# Mutating an antibody against a Flavobacterium PRC-barrel protein

The target is a PRC-barrel domain-containing protein from Flavobacterium.

Target sequence: MKLDKTKIIYEKWEQLSNKKVKLLLKDGSEKIGNIESFTHGTNSFIEYWILNKTNKPFNLLIEDGEWIKSSDLLEIYFYEDHSIIIL

Starting antibody Fv, numbered sequentially along each chain: VH: QVQLKESGPGLVAPSQSLSITCTVSGFSIDFRSGNWVRQPPEKGLEWLGMIKGMGRTYYNSALKSRLSITKDNSKSQVFLKMNSLQTDDTARYYCAMNPSPDKKYYWGQGTLVTVSA VL: NIMMTQSPSSLAVSAGEKVTMSCKSSQSLYDDDYDKNLLAWYQQKPGQSPKLLIYWASDRYSGVPDRFTGSGSGTDFTLTINSVQTEDLAVYYCHQAYDGATFGGGTKLEIK

The predicted pose of the binder on its target:
């Protein structure tokens, strides 16, 4: 049985909200921004992570940021406290 | 079906506080951003603020000191509180939320709040 | 705080005519991360809630008729209705989504 780390992360996320992160993806790319939202999935509690990459606090168009699929994500690095979550 | 419905007090005296509830059906609000917009009678739209899916709030800078937006995911509700009402706060108050990040914000029908002595 | 200015405040035309209306922002709405202008147009018919017409300055929302066209970039934006229909009677609002939200004052379209 494969552990769904995204549910564990969600259960703790309210304590970590409003923090700048760096996402390391399986293809070796990195994305920097704020995680503002999620989508639910059938195979994991979080299917997509919604990343706001701008220096602005928010925008109000129907697309709420860049979508990062959980299955493409290796690591979340938190700039404020240098903590790392490995998926 | 997606439905947003605002409920508020209708008539409020000046200097009192306003509380409006947006009740959402048709999707989970756990991950969704909620917006509040008002429209005075026969005037334009004014954005008041929002709460993001993760709970971070943003407010119109001109009104920030008087506003509080919260949500209760278990009740499918988003709340607006505004302090120190004046007659020029008379408006129709709308909530707007998206059912998923790739969809536009759905708007409620709005609730009229009249601030009158 | 980004200010949005719409003009004209109102206009009246006959059905079938072309209309244009202007929206100007106090600063650029271009976002280089999204490569988009973060500007939307809303339509509000009498007694109804606002409805999205155009986002990212020029993209029509699903179900919006082809006669509605958004254009412009940076600080200057235009909504065009190529052949006005009687059901287009509404107030049209532009809306910056670059930093928070600001609506323009609206352009009221009446049909003669």
């Amino acid at each position: 049985m494969k552990l769904d780390k995204t549910k564990i992360i969600y259960e703790k996320w309210e304590q970590l909200s409003n923090k700048k992160v760096k996402l390391l993806l399986k293809d070796g790319s990195e994305k920097i921004g704020n995680i503002e939202s999620f989508t639910h999935g059938t195979n994991s509690f979080i299917e997509y992570w919604i990343l706001n990459k701008t220096n602005k606090p928010f925008n109000l168009l129907i697309e709420d940021g860049e979508w990062i699929k959980s299955s493409d994500l290796l690591e979340i690095y938190f700039y404020e406290d240098h903590s790392i979550i490995i998926l | 079906q997606v439905q947003l419905k605002e409920s508020g007090p209708g008539l409020v005296a000046p200097s009192q506080s306003l509380s409006i509830t947006c009740t959402v059906s048709g999707f989970s609000i756990d991950f969704r951003s909620g917006n509040w917009v008002r429209q005075p009678p026969e005037k334009g739209l004014e954005w008041l603020g929002m709460i993001k899916g993760m709970g971070r709030t943003y407010y119109n800078s001109a009104l920030k000191s008087r506003l509080s937006i919260t949500k209760d995911n278990s009740k499918s509700q988003v709340f607006l509180k505004m302090n120190s009402l004046q007659t020029d706060d008379t408006a129709r108050y709308y909530c707007a939320m998206n059912p998923s990040p790739d969809k536009k914000y759905y708007w409620g029908q709005g609730t009229l709040v009249t601030v009158s002595a | 705080n980004i200010m949005m200015t719409q003009s004209p405040s109102s206009l009246a035309v006959s059905a079938g005519e072309k209309v244009t209306m202007s929206c100007k922002s106090s600063q650029s709405l271009y976002d280089d991360d999204y490569d988009k202008n973060l500007l939307a147009w809303y339509q509000q018919k009498p007694g109804q809630s606002p409805k999205l017409l155009i986002y990212w300055a020029s993209d029509r929302y699903s179900g919006v008729p082809d006669r509605f066209t958004g254009s412009g970039s940076g600080t200057d934006f235009t909504l065009t209705i190529n052949s006005v229909q009687t059901e287009d009677l509404a107030v049209y609002y532009c809306h910056q989504a670059y930093d928070g939200a600001t609506f323009g004052g609206g352009t009221k379209l009446e049909i003669k």

Every structure and binding effect described here is a computed prediction, not a measurement.

## Trial 1: Heavy-chain Y58L and light-chain D99I

Heavy-chain Y58, in CDR-H2, rests against the target's P57, while light-chain D99 only grazes target K56 and P57. Swapping them for leucine and isoleucine is predicted to be neutral, and the starting design remains the reference.

Neither new side chain keeps a consistent hold on the target, which suggests that these peripheral contacts contribute little in the starting pose.

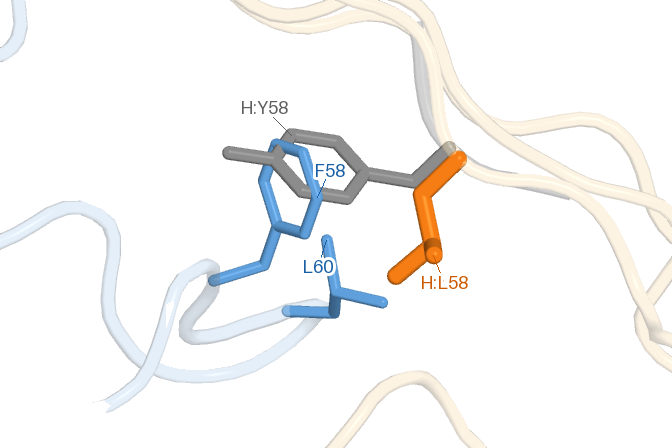
Heavy-chain Y58L near target F58 and L60, with the old side chain gray, the new one orange and target residues blue. In every panel, a dashed line is a polar contact in that particular model; some don't hold up in repeat predictions, and the text doesn't count them.

## Trial 2: Heavy-chain M54L and P101R

In CDR-H2, M54 lies against target W13, E36, S37 and F38. In CDR-H3, P101 touches target I50 and W67. With leucine and arginine in their places, the antibody is predicted to bind better and becomes the reference.

L54 keeps the methionine's partners and adds target L16 and I35. Its backbone hydrogen-bonds to target S17, and both it and heavy-chain G53 pair with the backbone of target E36. R101 stays against the target's W67 and forms a salt bridge with its E47. A snugger hydrophobic fit and a complementary charge could both help, but their shares cannot be separated.

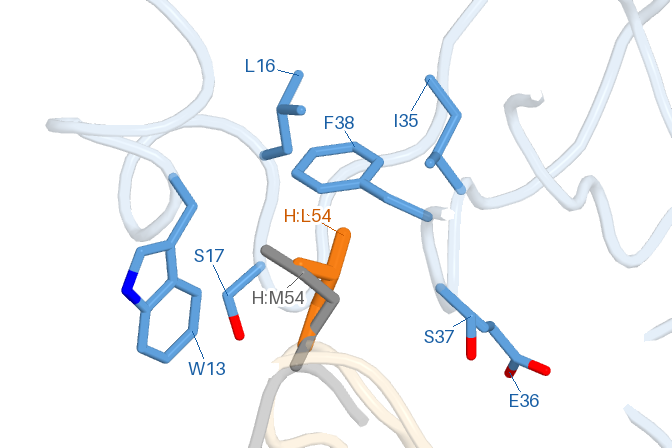
Heavy-chain M54L among target W13, L16, S17 and I35 through F38.

## Trial 3: Heavy-chain F31I and S100A

F31, in CDR-H1, meets the target's aromatic Y10, W13 and F38, and its backbone hydrogen-bonds to target S37. S100, in CDR-H3, brushes target W67. The isoleucine and alanine variant ranks far worse, so both mutations are dropped.

No reliable bound arrangement emerges. Isoleucine may fit poorly at 31, or the serine hydroxyl may matter more than its light contact suggests, but there are no contacts to settle the question.

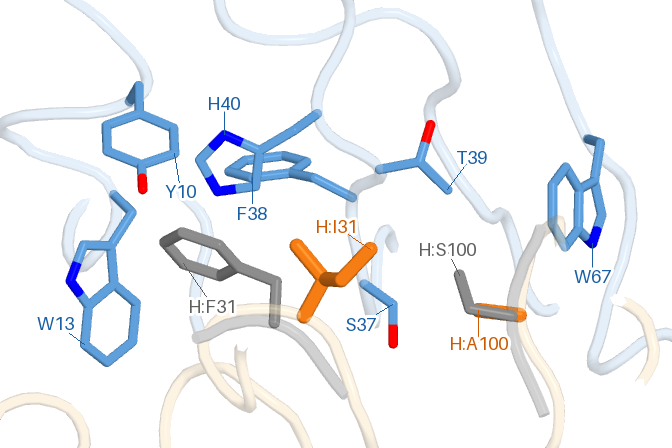
Heavy-chain F31I and S100A, laid onto the earlier pose, with target Y10, W13, S37, F38 and W67.

## Trial 4: Heavy-chain K52R and light-chain L38F

Heavy-chain K52 forms salt bridges with target E36 and D64 and hydrogen-bonds to the backbone of target F58. Light-chain L38, in CDR-L1, touches that same F58. The two mutations together are predicted to be tolerated, with no clear gain, and the reference stands.

R52 preserves both salt bridges, as expected of another positive side chain, and now bonds to the backbone at target P57 and D64. Light-chain F38 spreads across target K56, F58 and L61. The extra contact brings no evident net benefit in this pairing.

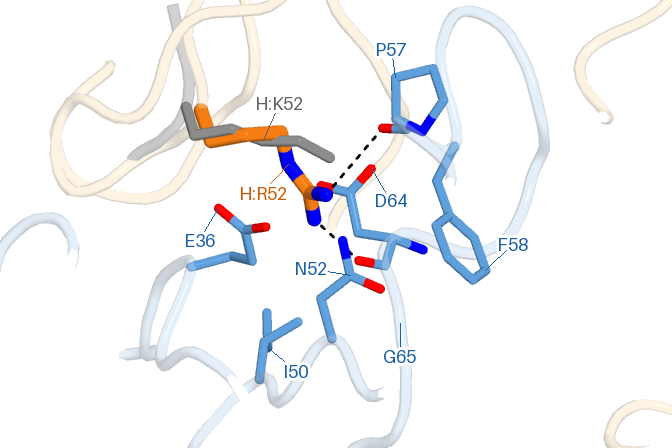
Heavy-chain K52R with target E36, P57, F58 and D64.

## Trial 5: Heavy-chain G53S and A96P

G53 makes a backbone-to-backbone hydrogen bond with target E36, and A96, at the base of CDR-H3, lies just within reach of target L60. Introducing serine and proline is predicted to be severely damaging, and neither is kept.

The complex cannot be modelled with confidence. Glycine allows backbone angles that other residues resist, while proline restricts the backbone and removes a hydrogen-bond donor, so either mutation might distort its loop.

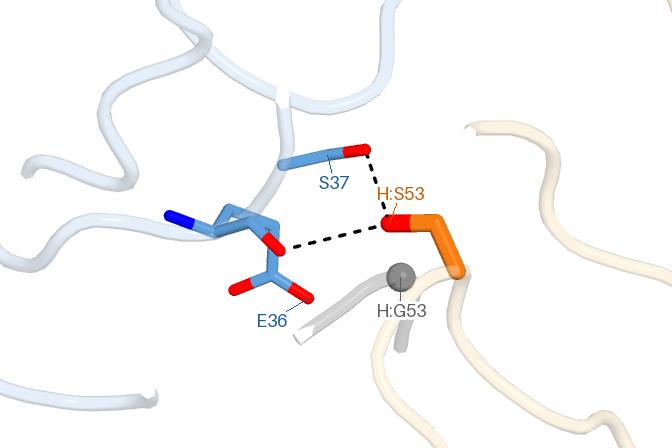
Heavy-chain G53S beside target E36 and S37.

## Trial 6: Heavy-chain S100V with light-chain Y34W and H95Y

Heavy-chain S100 skims target W67. Light-chain Y34 lies against target T54, F58 and G65 and hydrogen-bonds to the backbone of target K53, while light-chain H95 touches target L60. This triple mutant is predicted to bind worse and is set aside.

V100 contacts target E63 and W67, and Y95 reaches target L60 and L61. W34 keeps the tyrosine's packing but not its hydrogen bond. Heavy-chain G53 also loses its backbone pairing with target E36, so the added bulk may come at the expense of polar contacts.

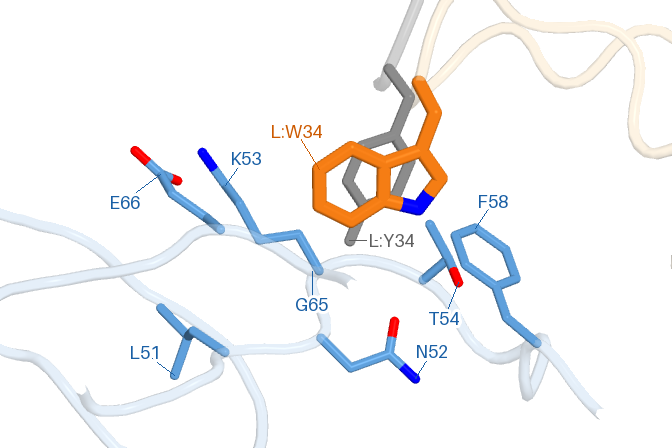
Light-chain Y34W with target K53, T54, F58 and G65.

## Trial 7: Heavy-chain S100V and light-chain Y98F

Valine again replaces heavy-chain S100 beside target W67, this time as light-chain Y98, which leans on target K56, loses its hydroxyl. The result ranks worse, leaving the reference unchanged.

V100 sits against target W67, and F98 retains the contact with target K56. Once more, heavy-chain G53 loses its bond to target E36, and heavy-chain L54 leaves target L16. The shared valine is the natural suspect, although it is never tested alone.

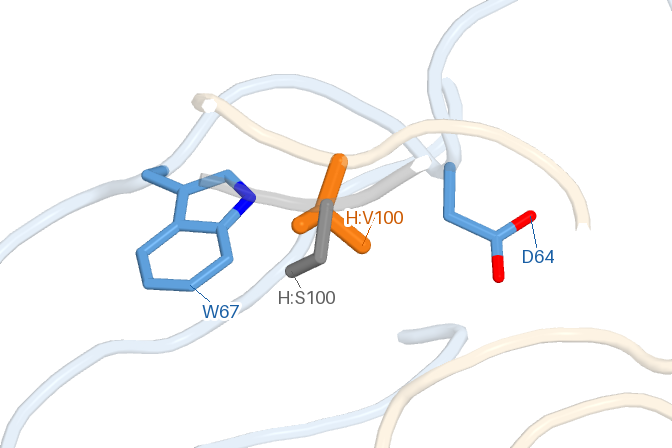
Heavy-chain S100V near target D64 and W67.

## Trial 8: Heavy-chain G53F and Y105L

G53 pairs with the backbone of target E36, and Y105, in CDR-H3, rests on target L60. The predicted effect of phenylalanine and leucine here is strongly deleterious, and both are discarded.

The model finds no convincing pose. Both replacements of G53 have now gone this way, consistent with a need for glycine where the backbones meet. Each came with a second mutation, so L105 cannot be judged separately.

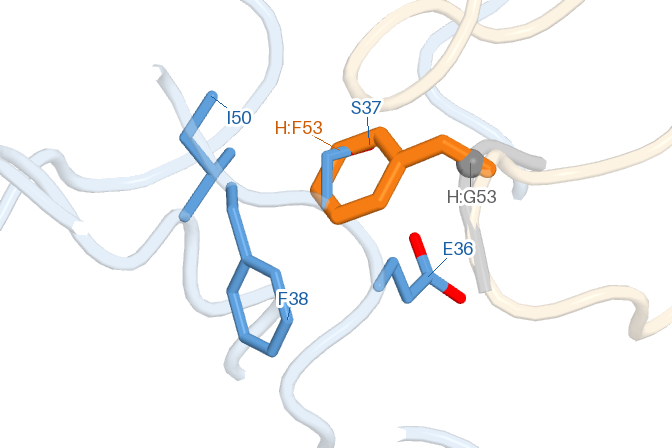
Heavy-chain G53F, laid onto the earlier pose, with target E36, S37, F38 and I50.

## Trial 9: Heavy-chain F31P and Y105I with light-chain L38F

Heavy-chain F31 contacts target Y10, W13, S37 and F38, heavy-chain Y105 touches target L60, and light-chain L38 meets target F58. Changing all three is predicted to be advantageous, and this design becomes the reference.

P31 gives up target Y10 and W13 but keeps the F38 contact and the backbone bond to S37. An aromatic ring at 31 therefore seems dispensable, and its loss alone is unlikely to explain trial 3. I105 and light-chain F38 both extend to target L61, with the latter also reaching target K56. Fuller coverage of the target's hydrophobic F58–L61 stretch is a plausible reason for the gain.

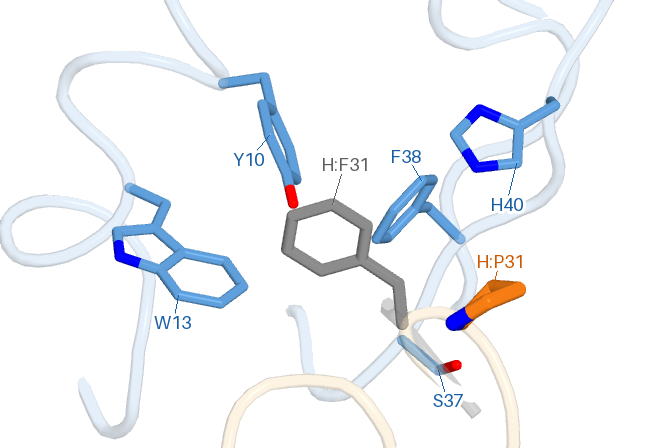
Heavy-chain F31P with target Y10, W13, S37 and F38.

## Trial 10: Heavy-chain P99W and I105V

Both positions lie in CDR-H3, with P99 against target L61 and I62, and I105 against target L60 and L61. The tryptophan and valine variant is predicted to bind better and takes over as the reference.

W99 engages a different patch, touching target T39 and hydrogen-bonding to target S37 and the backbone of F38. V105 retains both leucine contacts. Several bonds to target D64 disappear, including the salt bridge from heavy-chain K52. Tryptophan's broad ring and hydrogen-bond donor may more than compensate, though valine could also contribute.

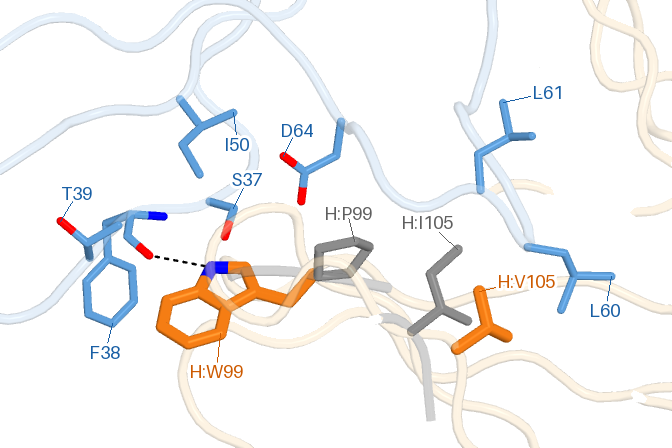
Heavy-chain P99W and I105V with target S37, F38, T39, L60 and L61.

## Trial 11: Heavy-chain W99P and V105Y

These mutations restore the starting residues where W99 holds target S37 through T39 and V105 touches target L60 and L61. The variant ranks far worse, so tryptophan and valine stay.

P99 returns to target L61 and I62, while Y105 finds no lasting partner. The bonds to target D64 from heavy-chain S33 and K52 return without rescuing the design. That suggests they matter less than the contacts given up.

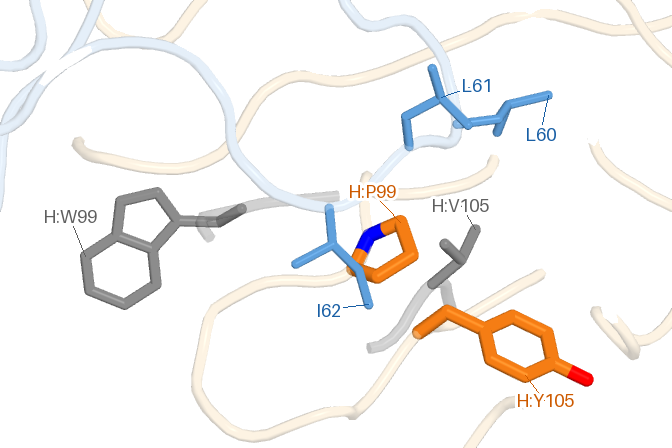
Heavy-chain W99P and V105Y near target L60, L61 and I62.

## Trial 12: Heavy-chain V105S and light-chain Y34Q

Heavy-chain V105 sits against target L60 and L61, and light-chain Y34 covers target T54 and F58. With serine and glutamine substituted, predicted binding is much worse, and the reference is retained.

S105 only brushes target I62, and Q34 has faint contact with target T54, D64 and G65. Heavy-chain W99 also loses its bond to target S37. Both polar replacements abandon hydrophobic partners, a likely cause of the drop.

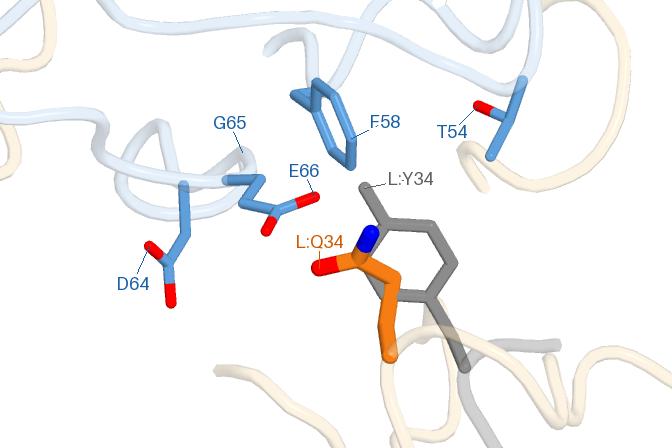
Light-chain Y34Q with target T54, F58, D64 and G65.

## Trial 13: Heavy-chain W99P and light-chain F38I

Heavy-chain W99 engages target S37 through T39, while light-chain F38 spans target K56 and F58. Replacing the two aromatics with proline and isoleucine is predicted to be highly deleterious, and neither carries forward.

Of the target's residues, P99 contacts just I62, and I38 just F58. Both reversions of W99 now accompany large losses, supporting a role for the tryptophan without isolating it.

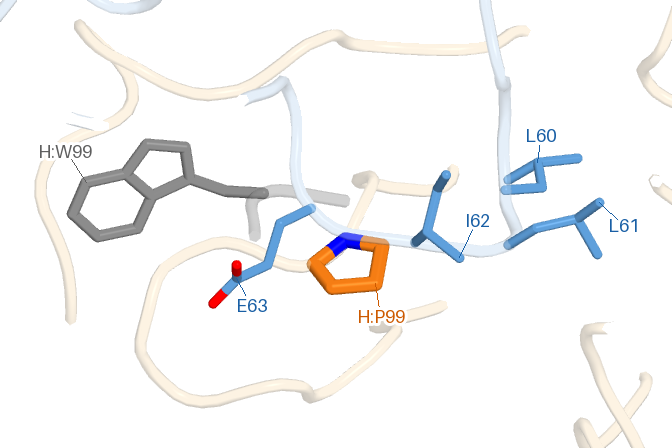
Heavy-chain W99P near target L60 through E63.

## Trial 14: Heavy-chain N98R and V105H

N98, in CDR-H3, touches target L61 and hydrogen-bonds to the backbone at target F58, L60 and L61. V105 contacts the same two leucines. The arginine and histidine design ranks far below the reference and is dropped.

R98 lies against target L61 and I62 but makes none of those hydrogen bonds. H105 contacts target L61 and bonds to its backbone, yet leaves L60. Asparagine's short amide probably suits this exposed backbone better than a long, charged side chain, though the histidine may share the blame.

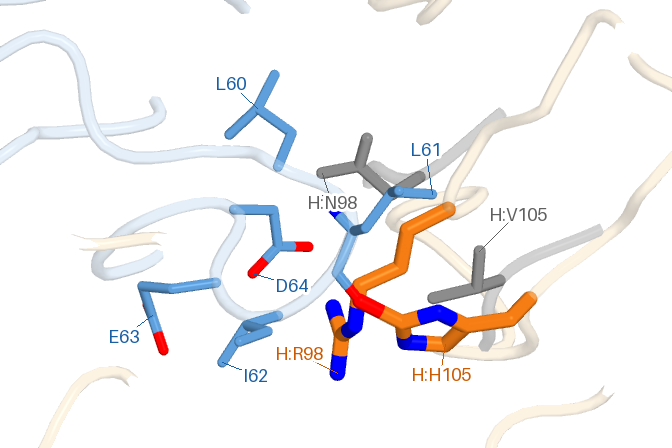
Heavy-chain N98R and V105H with target L60 through D64.

## Trial 15: Heavy-chain K52R and light-chain F38M

Heavy-chain K52 forms a salt bridge with target E36 and bonds to the backbone of target P57. Light-chain F38 covers target K56 and F58. This pair of mutations is predicted to be very damaging, and the reference holds.

R52 bridges to both target E36 and D64. M38 keeps target F58 but loses K56, and light-chain W56 slips off target F58. Since arginine was tolerated alongside phenylalanine in trial 4, suspicion falls on the methionine, although the surrounding design has changed since then.

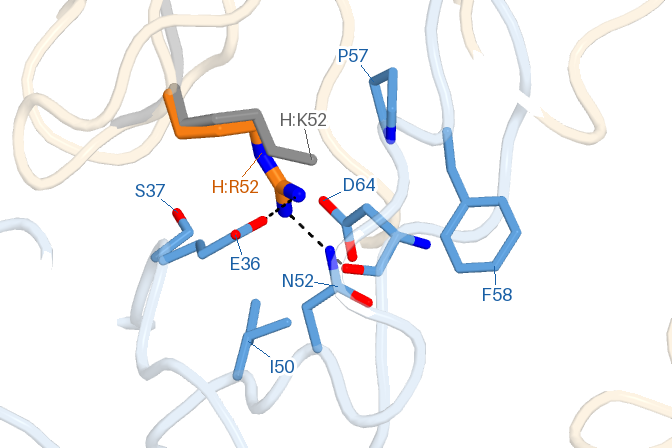
Heavy-chain K52R with target E36, P57 and D64.

## What the predictions favor

The best design comes from trial 10. It carries heavy-chain F31P, M54L, P99W, P101R and Y105V plus light-chain L38F, and it ranks far better than the start, with a confidently predicted interface.

Final sequences: VH: QVQLKESGPGLVAPSQSLSITCTVSGFSIDPRSGNWVRQPPEKGLEWLGMIKGLGRTYYNSALKSRLSITKDNSKSQVFLKMNSLQTDDTARYYCAMNWSRDKKVYWGQGTLVTVSA VL: NIMMTQSPSSLAVSAGEKVTMSCKSSQSLYDDDYDKNFLAWYQQKPGQSPKLLIYWASDRYSGVPDRFTGSGSGTDFTLTINSVQTEDLAVYYCHQAYDGATFGGGTKLEIK

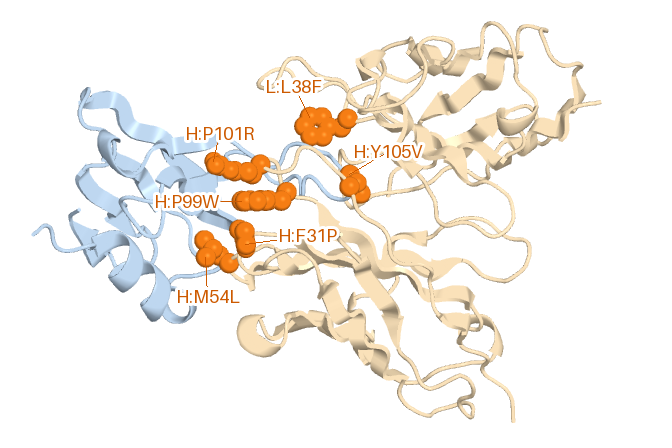
The final complex, with the target pale blue, the antibody pale orange and side chains that differ from the start as orange spheres.

Along the target's E36–T39 strand, the predictions favor close backbone contact with hydrophobic support. On the heavy chain, that means glycine at 53, leucine at 54 reaching toward target W13, and tryptophan at 99, with proline accommodated at 31. A positive side chain at heavy-chain 52 complements target E36.

Around the target's K56–I62 loop, they favor aromatics at light-chain 34 and 38, and valine or isoleucine at heavy-chain 105 against target L60 and L61. Heavy-chain N98 supplies hydrogen bonds to the loop's backbone. Beside target W67, the preferred design has heavy-chain R101 and S100, whose hydrogen bonds reach target D64 and W67.

Because mutations came in groups, these preferences are inferences. The predictions argue against replacing heavy-chain G53, N98 or W99, making heavy-chain 100 hydrophobic or 105 polar, and trading away the CDR-L1 aromatics. Gaining a salt bridge to target D64 does not appear to make up for weakening the grip on the strand or the loop.